Supplementary Note: Residue-level effects of replacements in a helical minibinder against a gene transfer agent family protein

The target is a gene transfer agent family protein from Hyphomicrobiales; the sequence shown may be one domain of it.

Target sequence: MSKPNLKAEFVSEWADGEFLFALKAGQIEELEKICDEGIGKIAFRCFSGTDFTYKHVRETIRLALIGGGMPAVEAERKAKTYIDGCPIDHQGDPFSNLKTARKVLQAVYFGWEDLPPLGEAEAGETPATEPTSETSEQPS

Starting binder sequence, 85 residues: DEEEELREERKKLKKELDELFKEMEEAKDKFQEDMEKYAGDEEKVPKVIKEFKEDMDKKEEKFYKVLEKMLKVKKKFIKLQKKKS

Backbone model:
Amino acid sequence: MSKPNLKAEFVSEWADGEFLFALKAGQIEELEKICDEGIGKIAFRCFSGTDFTYKHVRETIRLALIGGGMPAVEAERKAKTYIDGCPIDHQGDPFSNLKTARKVLQAVYFGWEDLPPLGEAEAGETPATEPTSETSEQPS
Amino acid sequence: DEEEELREERKKLKKELDELFKEMEEAKDKFQEDMEKYAGDEEKVPKVIKEFKEDMDKKEEKFYKVLEKMLKVKKKFIKLQKKKS
Repeated sequence: MSKPNLKAEFVSEWADGEFLFALKAGQIEELEKICDEGIGKIAFRCFSGTDFTYKHVRETIRLALIGGGMPAVEAERKAKTYIDGCPIDHQGDPFSNLKTARKVLQAVYFGWEDLPPLGEAEAGETPATEPTSETSEQPS
Repeated sequence: DEEEELREERKKLKKELDELFKEMEEAKDKFQEDMEKYAGDEEKVPKVIKEFKEDMDKKEEKFYKVLEKMLKVKKKFIKLQKKKS
């Protein structure tokens, strides 16, 4: 078993609040089973914006909430309320469902172990709010 | 310093991925422009679609290669930090 990946976690605004997101090994395995494809392909579909489905976005967010400590029943309720039947992306919304899923998937590859030792590690400023997710998904 | 070299490699790989995403967005913009330009042209539209898909497939392969390199750097970084603790 690999070591706990605490620094791959990030806090982000989403839906009705700020939440801790972490797609850990167990959540990754479940996501792959649900989507019937590997995590690399799921990430590519979401990052490129091609050939992804609602299931890709929904389950990425739901499982990351669970990995971040949210009870499974609560995570499902949030997904039903804020993802099902809702727009998957809004132009100009840095906290849309698609952009949130992208942040989760980016943390699997980039956000792990690359945190600077700043005085505000838990304030949610560095991994969650704007620069990493927006920069990775927007053209310069 | 080994740690500094790993941080620079990670920074370089992130830049490569940022450039790749920028290229993807440019390709999607051109695809949209071509689809509007050739709207109703039943001979050109399929060719535009095919070329776009082939281009995105190539970019997808590059994406996987960059991610593989990033995971190797991440593993080396973890190993190095455990040695120093």

All structures and outcomes here are computed: each effect is read from a structure prediction model's score for the interface, and none has been tested by experiment.

Trial 1. The replacement is F21->L, in the binder's first helix. With F21->L, the binder is predicted to bind the target more tightly, and it becomes the baseline. The starting design has no reliably placed pose, so F21 offers no contacts for comparison. In the new model, L21 lies against F47, S48 and L118 of the target. A compact apolar side chain plausibly suits the apolar part of this surface, though the missing earlier pose leaves the cause of the gain open.

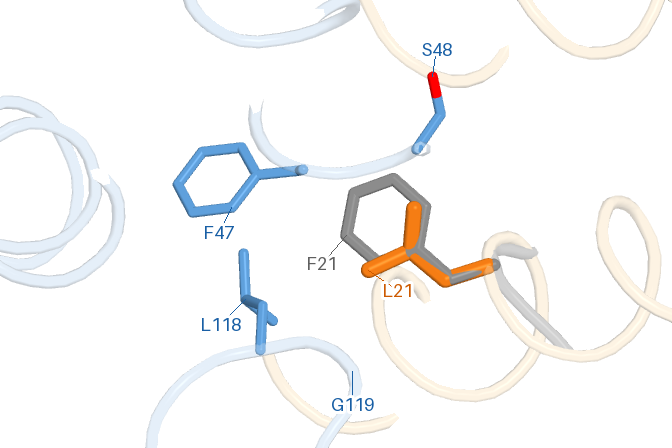
Close-up of F21->L, with the old side chain in gray, the new one in orange and target residues F47, S48, L118 and G119 in blue. The close-ups each come from a single predicted structure, whose polar contacts are dashed; the description keeps to bonds found in a majority of the models.

Trial 2. Four replacements are made together: R7->I and M24->F in helix 1, and M70->Q and F77->L in helix 2. With them, the overall complex seems more tightly bound in the prediction, and the set is carried forward. R7 has no steady target contact, whereas I7 rests on target P4. F24 keeps M24's contacts with F44 and S48. Q70 stays against Y109 and F110 and adds a side-chain hydrogen bond to the backbone of Y109. L77 keeps L6 but gives up W112. Elsewhere, binder R10 gains P4 and binder F63 loses A43. The apolar contact at P4 and the new hydrogen bond may both help, but the trial cannot divide the credit.

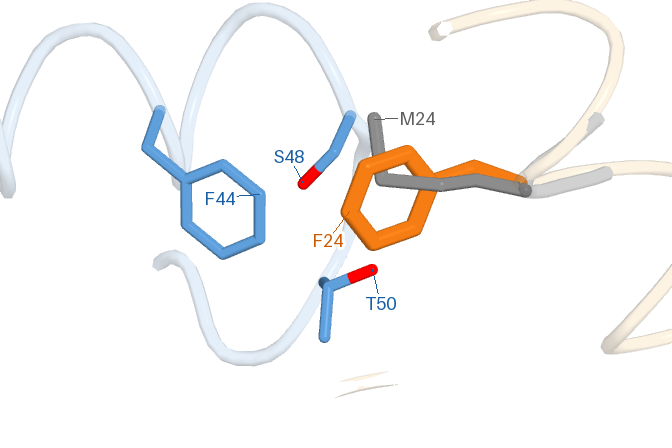
Close-up of M24->F, with target residues F44, S48 and T50.

Trial 3. The replacement is L67->W, in helix 2. Against the baseline, the L67->W variant loses on predicted affinity by a large margin, and the baseline stands. L67 sits against target Y109; with W67 the model no longer settles on a dependable pose, so no new contacts can be read. Tryptophan is much larger than leucine, and its bulk may be more than this position accommodates.

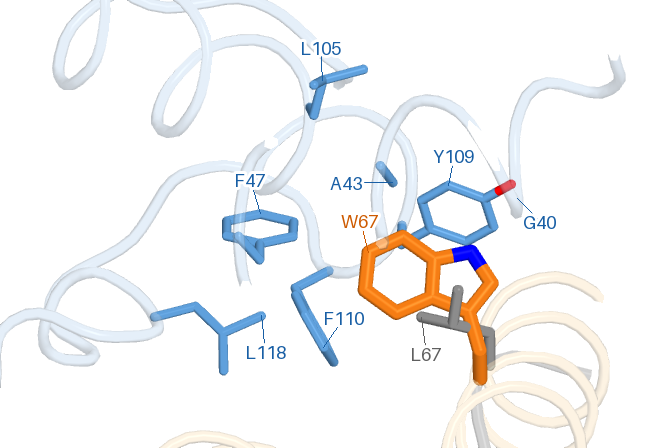
Close-up of L67->W, with target residues G40, A43, F47, L105, Y109, F110 and L118.

Trial 4. The replacement is R10->M, in helix 1. Predicted target affinity for this variant is far lower than the baseline's, and the replacement is dropped. R10 touches P4, F110 and L115, hydrogen-bonds through its side chain to the backbone of F110, and forms a salt bridge with D114. With M10 the confident pose disappears. Methionine can fill space but carries no charge, so it cannot replace the salt bridge, a likely part of the loss.

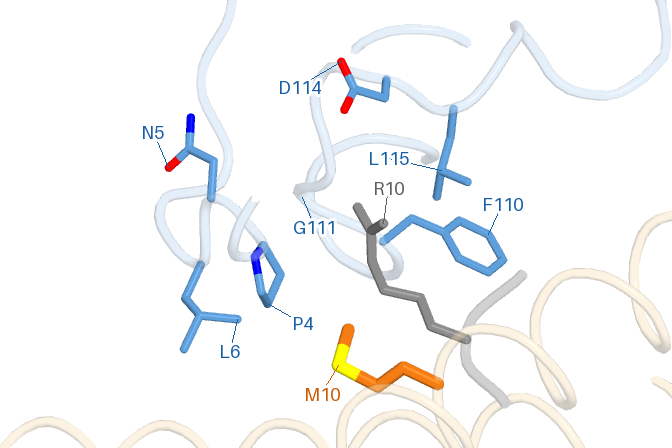
Close-up of R10->M, with target residues P4, N5, L6, F110, G111, D114 and L115.

Trial 5. Consider I7->V and K28->Y in helix 1 with Q70->R and L77->T in helix 2, a combination that tends to worsen predicted binding, here severely. The baseline is kept. Before the change, I7 meets P4, K28 hydrogen-bonds to the backbone of S48, Q70 contacts Y109 and F110 while bonding to the backbone of Y109, and L77 covers L6. Afterwards none of the four positions has a trustworthy placement. Threonine is more polar than leucine and so a poorer match for L6, but no single replacement can be blamed.

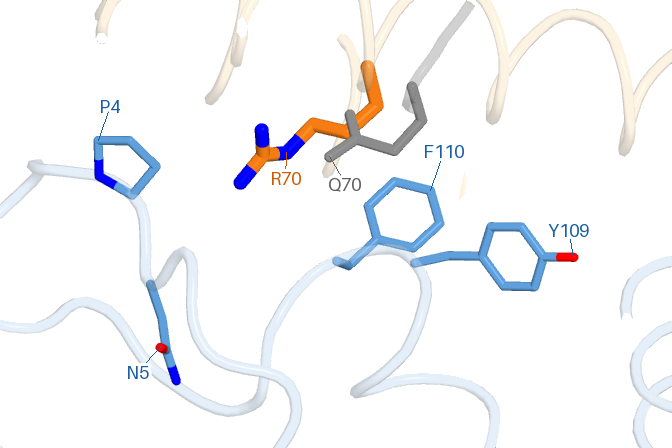
Close-up of Q70->R, with target residues P4, N5, Y109 and F110.

Trial 6. The replacement is R10->N, again at the helix 1 arginine. With R10->N, the binder is predicted to bind the target far less tightly, and the baseline is unchanged. The contacts at stake are those with P4, F110 and L115, the hydrogen bond to the backbone of F110 and the salt bridge with D114. The variant yields no confident pose. Asparagine is polar but short and uncharged, which suggests that polarity alone does not substitute for arginine here.

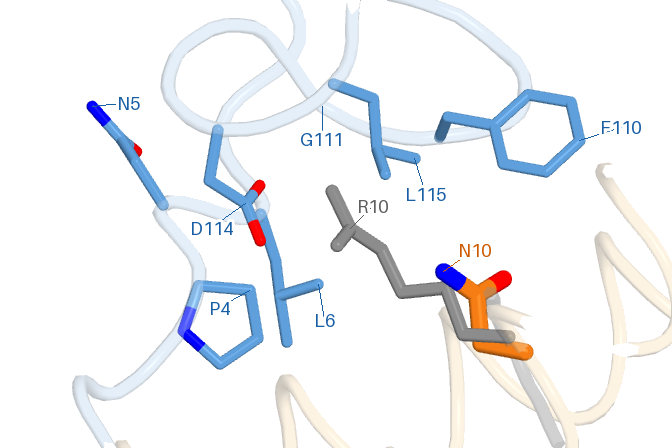
Close-up of R10->N, the variant laid onto the earlier design's pose, with target residues P4, N5, L6, F110, G111, D114 and L115.

Trial 7. The replacement is Y64->Q, in helix 2. With Y64->Q, the overall complex seems about as tightly bound in the prediction, and the baseline keeps Y64. Both side chains lie against G40 and K41 of the target. The unchanged contacts fit the unchanged outcome, and they suggest that tyrosine's ring is not essential at this position.

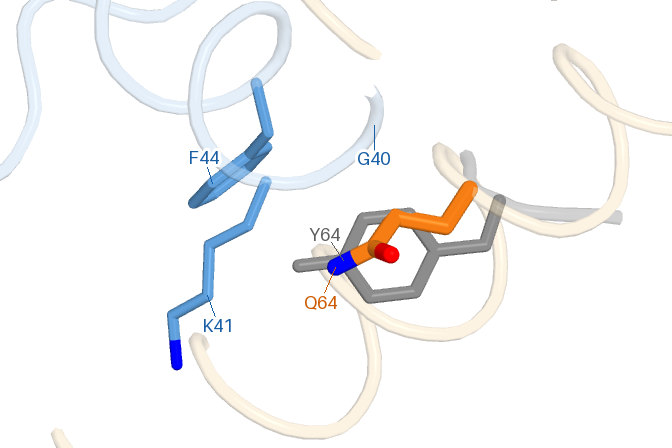
Close-up of Y64->Q, with target residues G40, K41 and F44.

Trial 8. Two replacements are made: I7->M in helix 1 and L77->V in helix 2. Against the baseline, the variant roughly ties on predicted affinity, and it is not carried forward. M7 still touches P4, and V77 still touches L6. Around them, binder R10 loses its contact with P4 and binder I78 loses L6. All the side chains exchanged are apolar, which may be why the pair is tolerated.

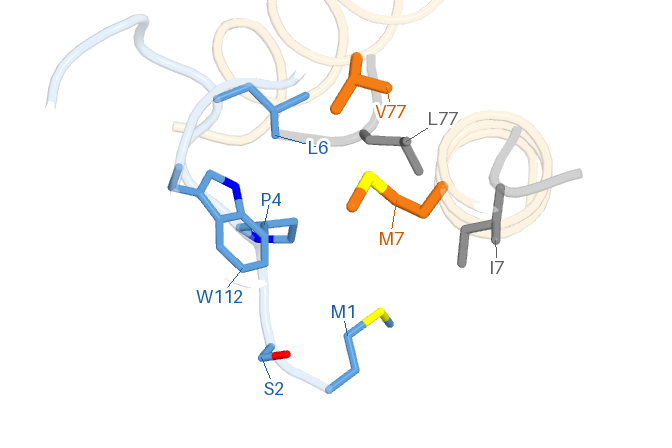
Close-up of I7->M and L77->V, with target residues M1, S2, P4, L6 and W112.

Trial 9. The replacement is Y64->H, at the helix 2 position of trial 7. Predicted target affinity for this variant is higher than the baseline's, and H64 is carried forward. Y64 lies against G40 and K41; H64 instead meets F44. Histidine keeps an aromatic ring in a smaller side chain, and that ring beside the phenylalanine may favor the change.

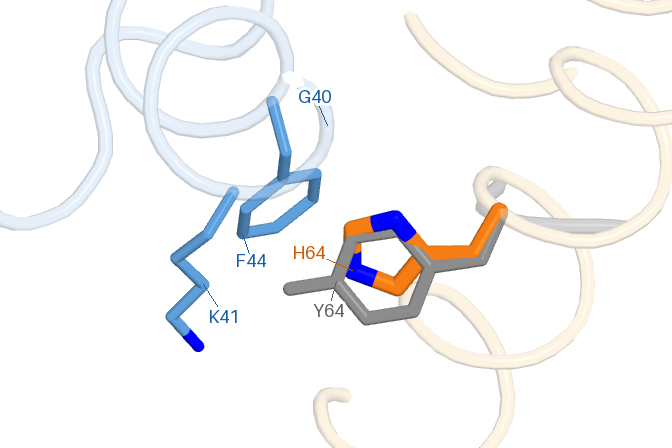
Close-up of Y64->H, with target residues G40, K41 and F44.

Trial 10. Two replacements are made: L21->Y in helix 1 and Q81->Y in helix 2. Consider them together, as a pair that tends to improve predicted binding; it becomes the baseline. L21 touches F47, S48, L118 and G119, while Y21 keeps only L118 and G119. Q81 makes only marginal contact with K3, P4 and L6, and Y81 covers all three firmly. Nearby, binder K14 exchanges L118 for Q106, L17 gains F47, and D18 gains A121 but loses its hydrogen bond to the backbone of G119. H64 loses F44. The larger aromatic surface at position 81 is a plausible source of the gain, though the two tyrosines are not tested apart.

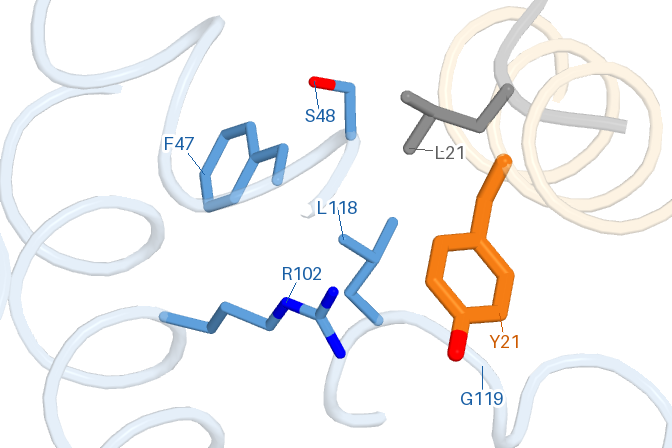
Close-up of L21->Y, with target residues F47, S48, R102, L118 and G119.

Trial 11. The replacement is R10->H, in helix 1. With R10->H, the binder is predicted to bind the target far less tightly, so R10 stays. Its contacts with P4, F110 and L115, its hydrogen bond to the backbone of F110 and its salt bridge with D114 have no counterpart, because H10 comes without a confident pose. Histidine is shorter than arginine and often uncharged, so it is probably a weak partner for D114.

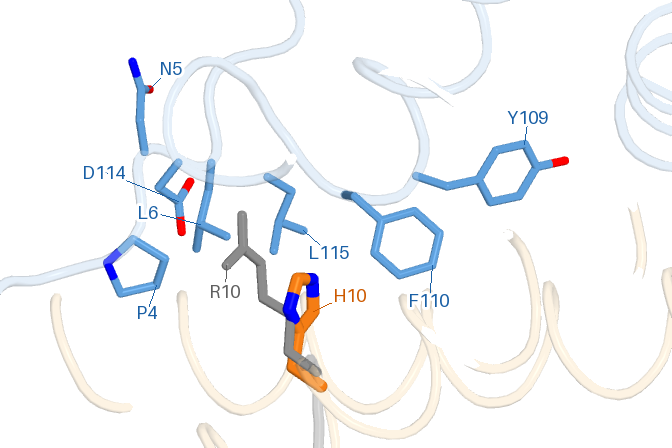
Close-up of R10->H, the variant laid onto the earlier design's pose, with target residues P4, N5, L6, Y109, F110, D114 and L115.

Trial 12. Two replacements are made in helix 1: L13->N and K22->A. With them, the overall complex seems more tightly bound in the prediction, and the pair is carried forward. L13 only grazes F110, while N13 makes a fuller contact with it. K22 contacts E122 and forms a salt bridge with it; A22 has no steady target contact. Binder I78 regains L6, and D18 loses A121. The gain despite a lost salt bridge is not clearly explained by the contacts, and the pair's effects cannot be separated.

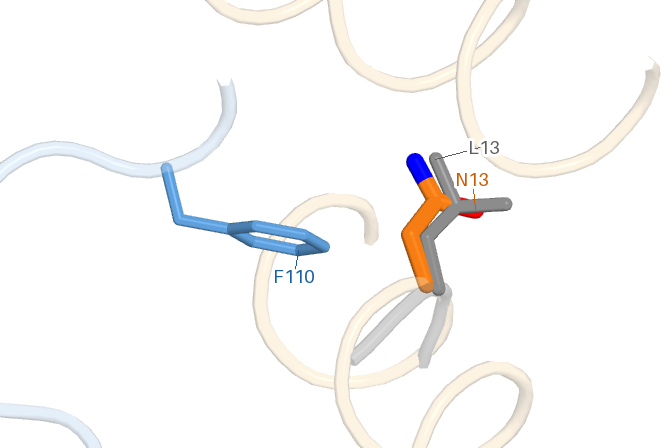
Close-up of L13->N, with target residue F110.

Trial 13. Four replacements are made: E4->D, I7->F and K28->Y in helix 1, and F63->H in helix 2. Against the baseline, the variant loses on predicted affinity by a large margin, and nothing is kept. E4 has no steady target contact. I7 rests on M1 and P4; K28 touches T50 and hydrogen-bonds to the backbone of S48, despite the like charge of R102 nearby; F63 sits among A43, F44 and F47. The confident pose is lost. Histidine is more polar than phenylalanine and may suit that apolar cluster poorly, but the four effects remain entangled.

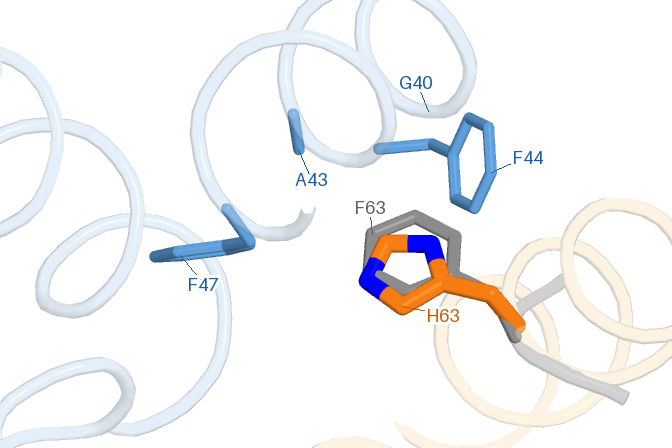
Close-up of F63->H, with target residues G40, A43, F44 and F47.

Trial 14. Two replacements are made in helix 1: E26->A and K28->R. Predicted target affinity for this variant is lower than the baseline's, and the baseline remains. Position 26 has no steady target contact before or after. R28 keeps the hydrogen bond to the backbone of S48 but touches G49 instead of T50, and binder Y21 gains R102. Arginine is bulkier than lysine, which may disturb the local fit, but the contacts only weakly account for the loss.

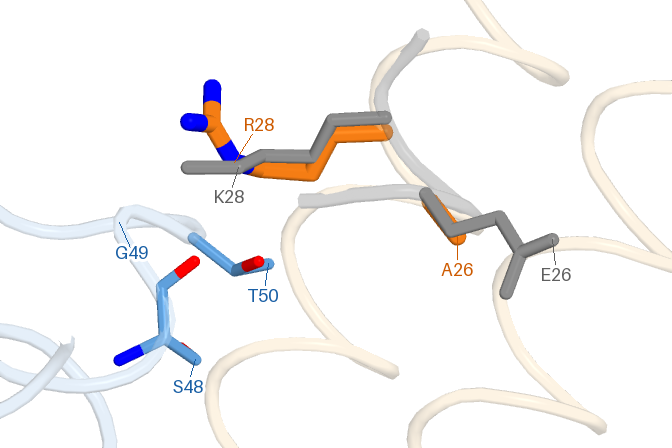
Close-up of K28->R and E26->A, with target residues S48, G49 and T50.

Trial 15. Consider D18->V and Y21->R in helix 1 with E60->D and I78->V in helix 2, a combination that tends to worsen predicted binding, again severely. The baseline is kept. D18 has only marginal contact with L118 and G119, Y21 lies against both, E60 touches K41 and F44 and forms a salt bridge with K41, and I78 covers L6. No confident pose survives. Aspartate keeps glutamate's charge but is shorter, so the link to K41 may suffer; the combination hides each share.

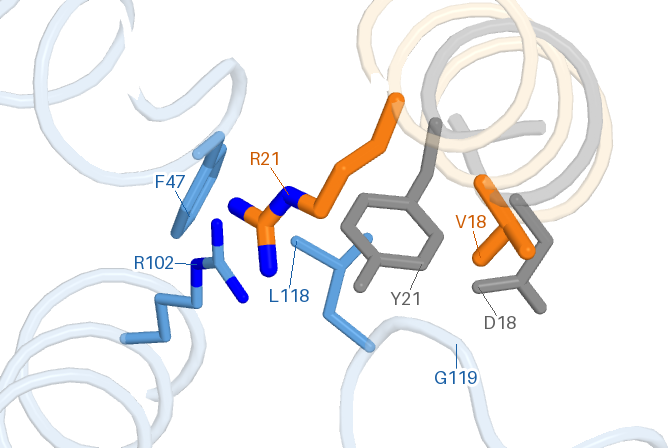
Close-up of Y21->R and D18->V, the variant laid onto the earlier design's pose, with target residues F47, R102, L118 and G119.

Trial 16. Four replacements are made: E4->R and L17->Y in helix 1, and F52->L and I78->L in helix 2. With them, the binder is predicted to bind the target far less tightly, and the baseline stands. R4 gains M1, Y17 keeps F47, F110 and L118 while adding Q106, L52 loses a marginal contact with T50, and L78 keeps L6. Binder Y21 gains F47, but R10 loses F110 and K28 loses T50. Those two losses may matter, yet the contacts do not fully explain so large a drop.

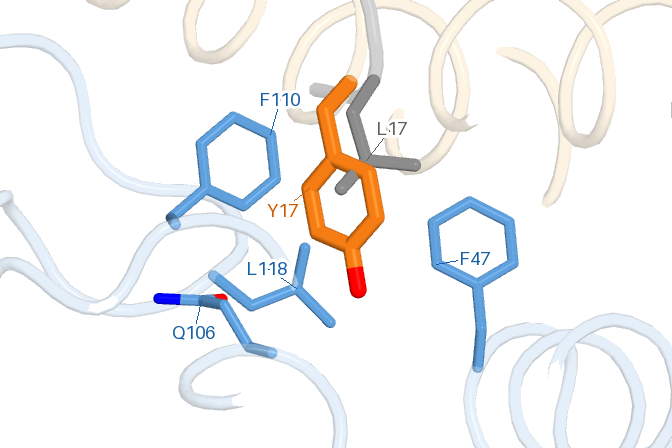
Close-up of L17->Y, with target residues F47, Q106, F110 and L118.

The best design overall is the one from trial 12, predicted to bind far better than the starting design and with a confident modelled interface.

Final binder sequence: DEEEELIEERKKNKKELDELYAEFEEAKDKFQEDMEKYAGDEEKVPKVIKEFKEDMDKKEEKFHKVLEKQLKVKKKLIKLYKKKS

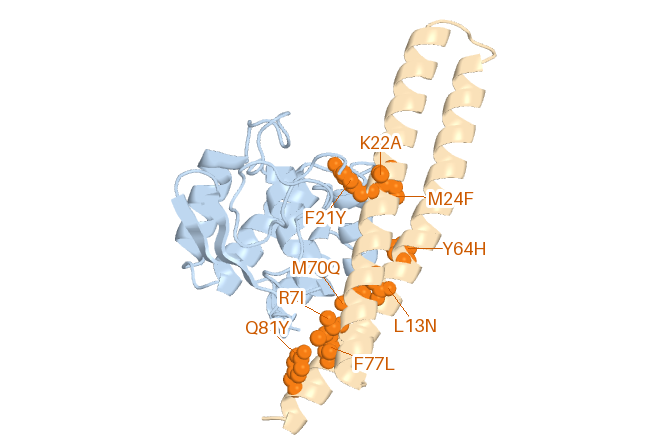
The whole final complex, with the target in pale blue, the binder in pale orange and side chains that differ from the start as orange spheres.

What this target wants from a binder. The predictions favor two helices that cover an apolar surface and anchor it with a few polar contacts. The clearest requirement is arginine at position 10, facing D114 and the backbone of F110: methionine, asparagine and histidine each fail there when tested alone. Position 67, against Y109, favors leucine over tryptophan. Position 64 is more permissive: glutamine matches tyrosine, and histidine improves on it.

Other lessons are less certain because replacements came together. Apolar side chains suit positions 7 and 77, near P4 and L6, and the I7->M and L77->V pair is tolerated; phenylalanine at 7 and threonine at 77 appear only in failed combinations. Tyrosine at 81 looks useful beside K3, P4 and L6. Position 21 accepts leucine or tyrosine against L118, while arginine there appears only in a failed set. Lysine at 28, glutamine at 70, glutamate at 60 and phenylalanine at 63 are best retained, since every set that changes them after they join the baseline scores worse. A salt bridge to E122 seems dispensable. The main things to avoid are losing the charge at position 10, adding excess bulk at 67, and changing several contact residues at once.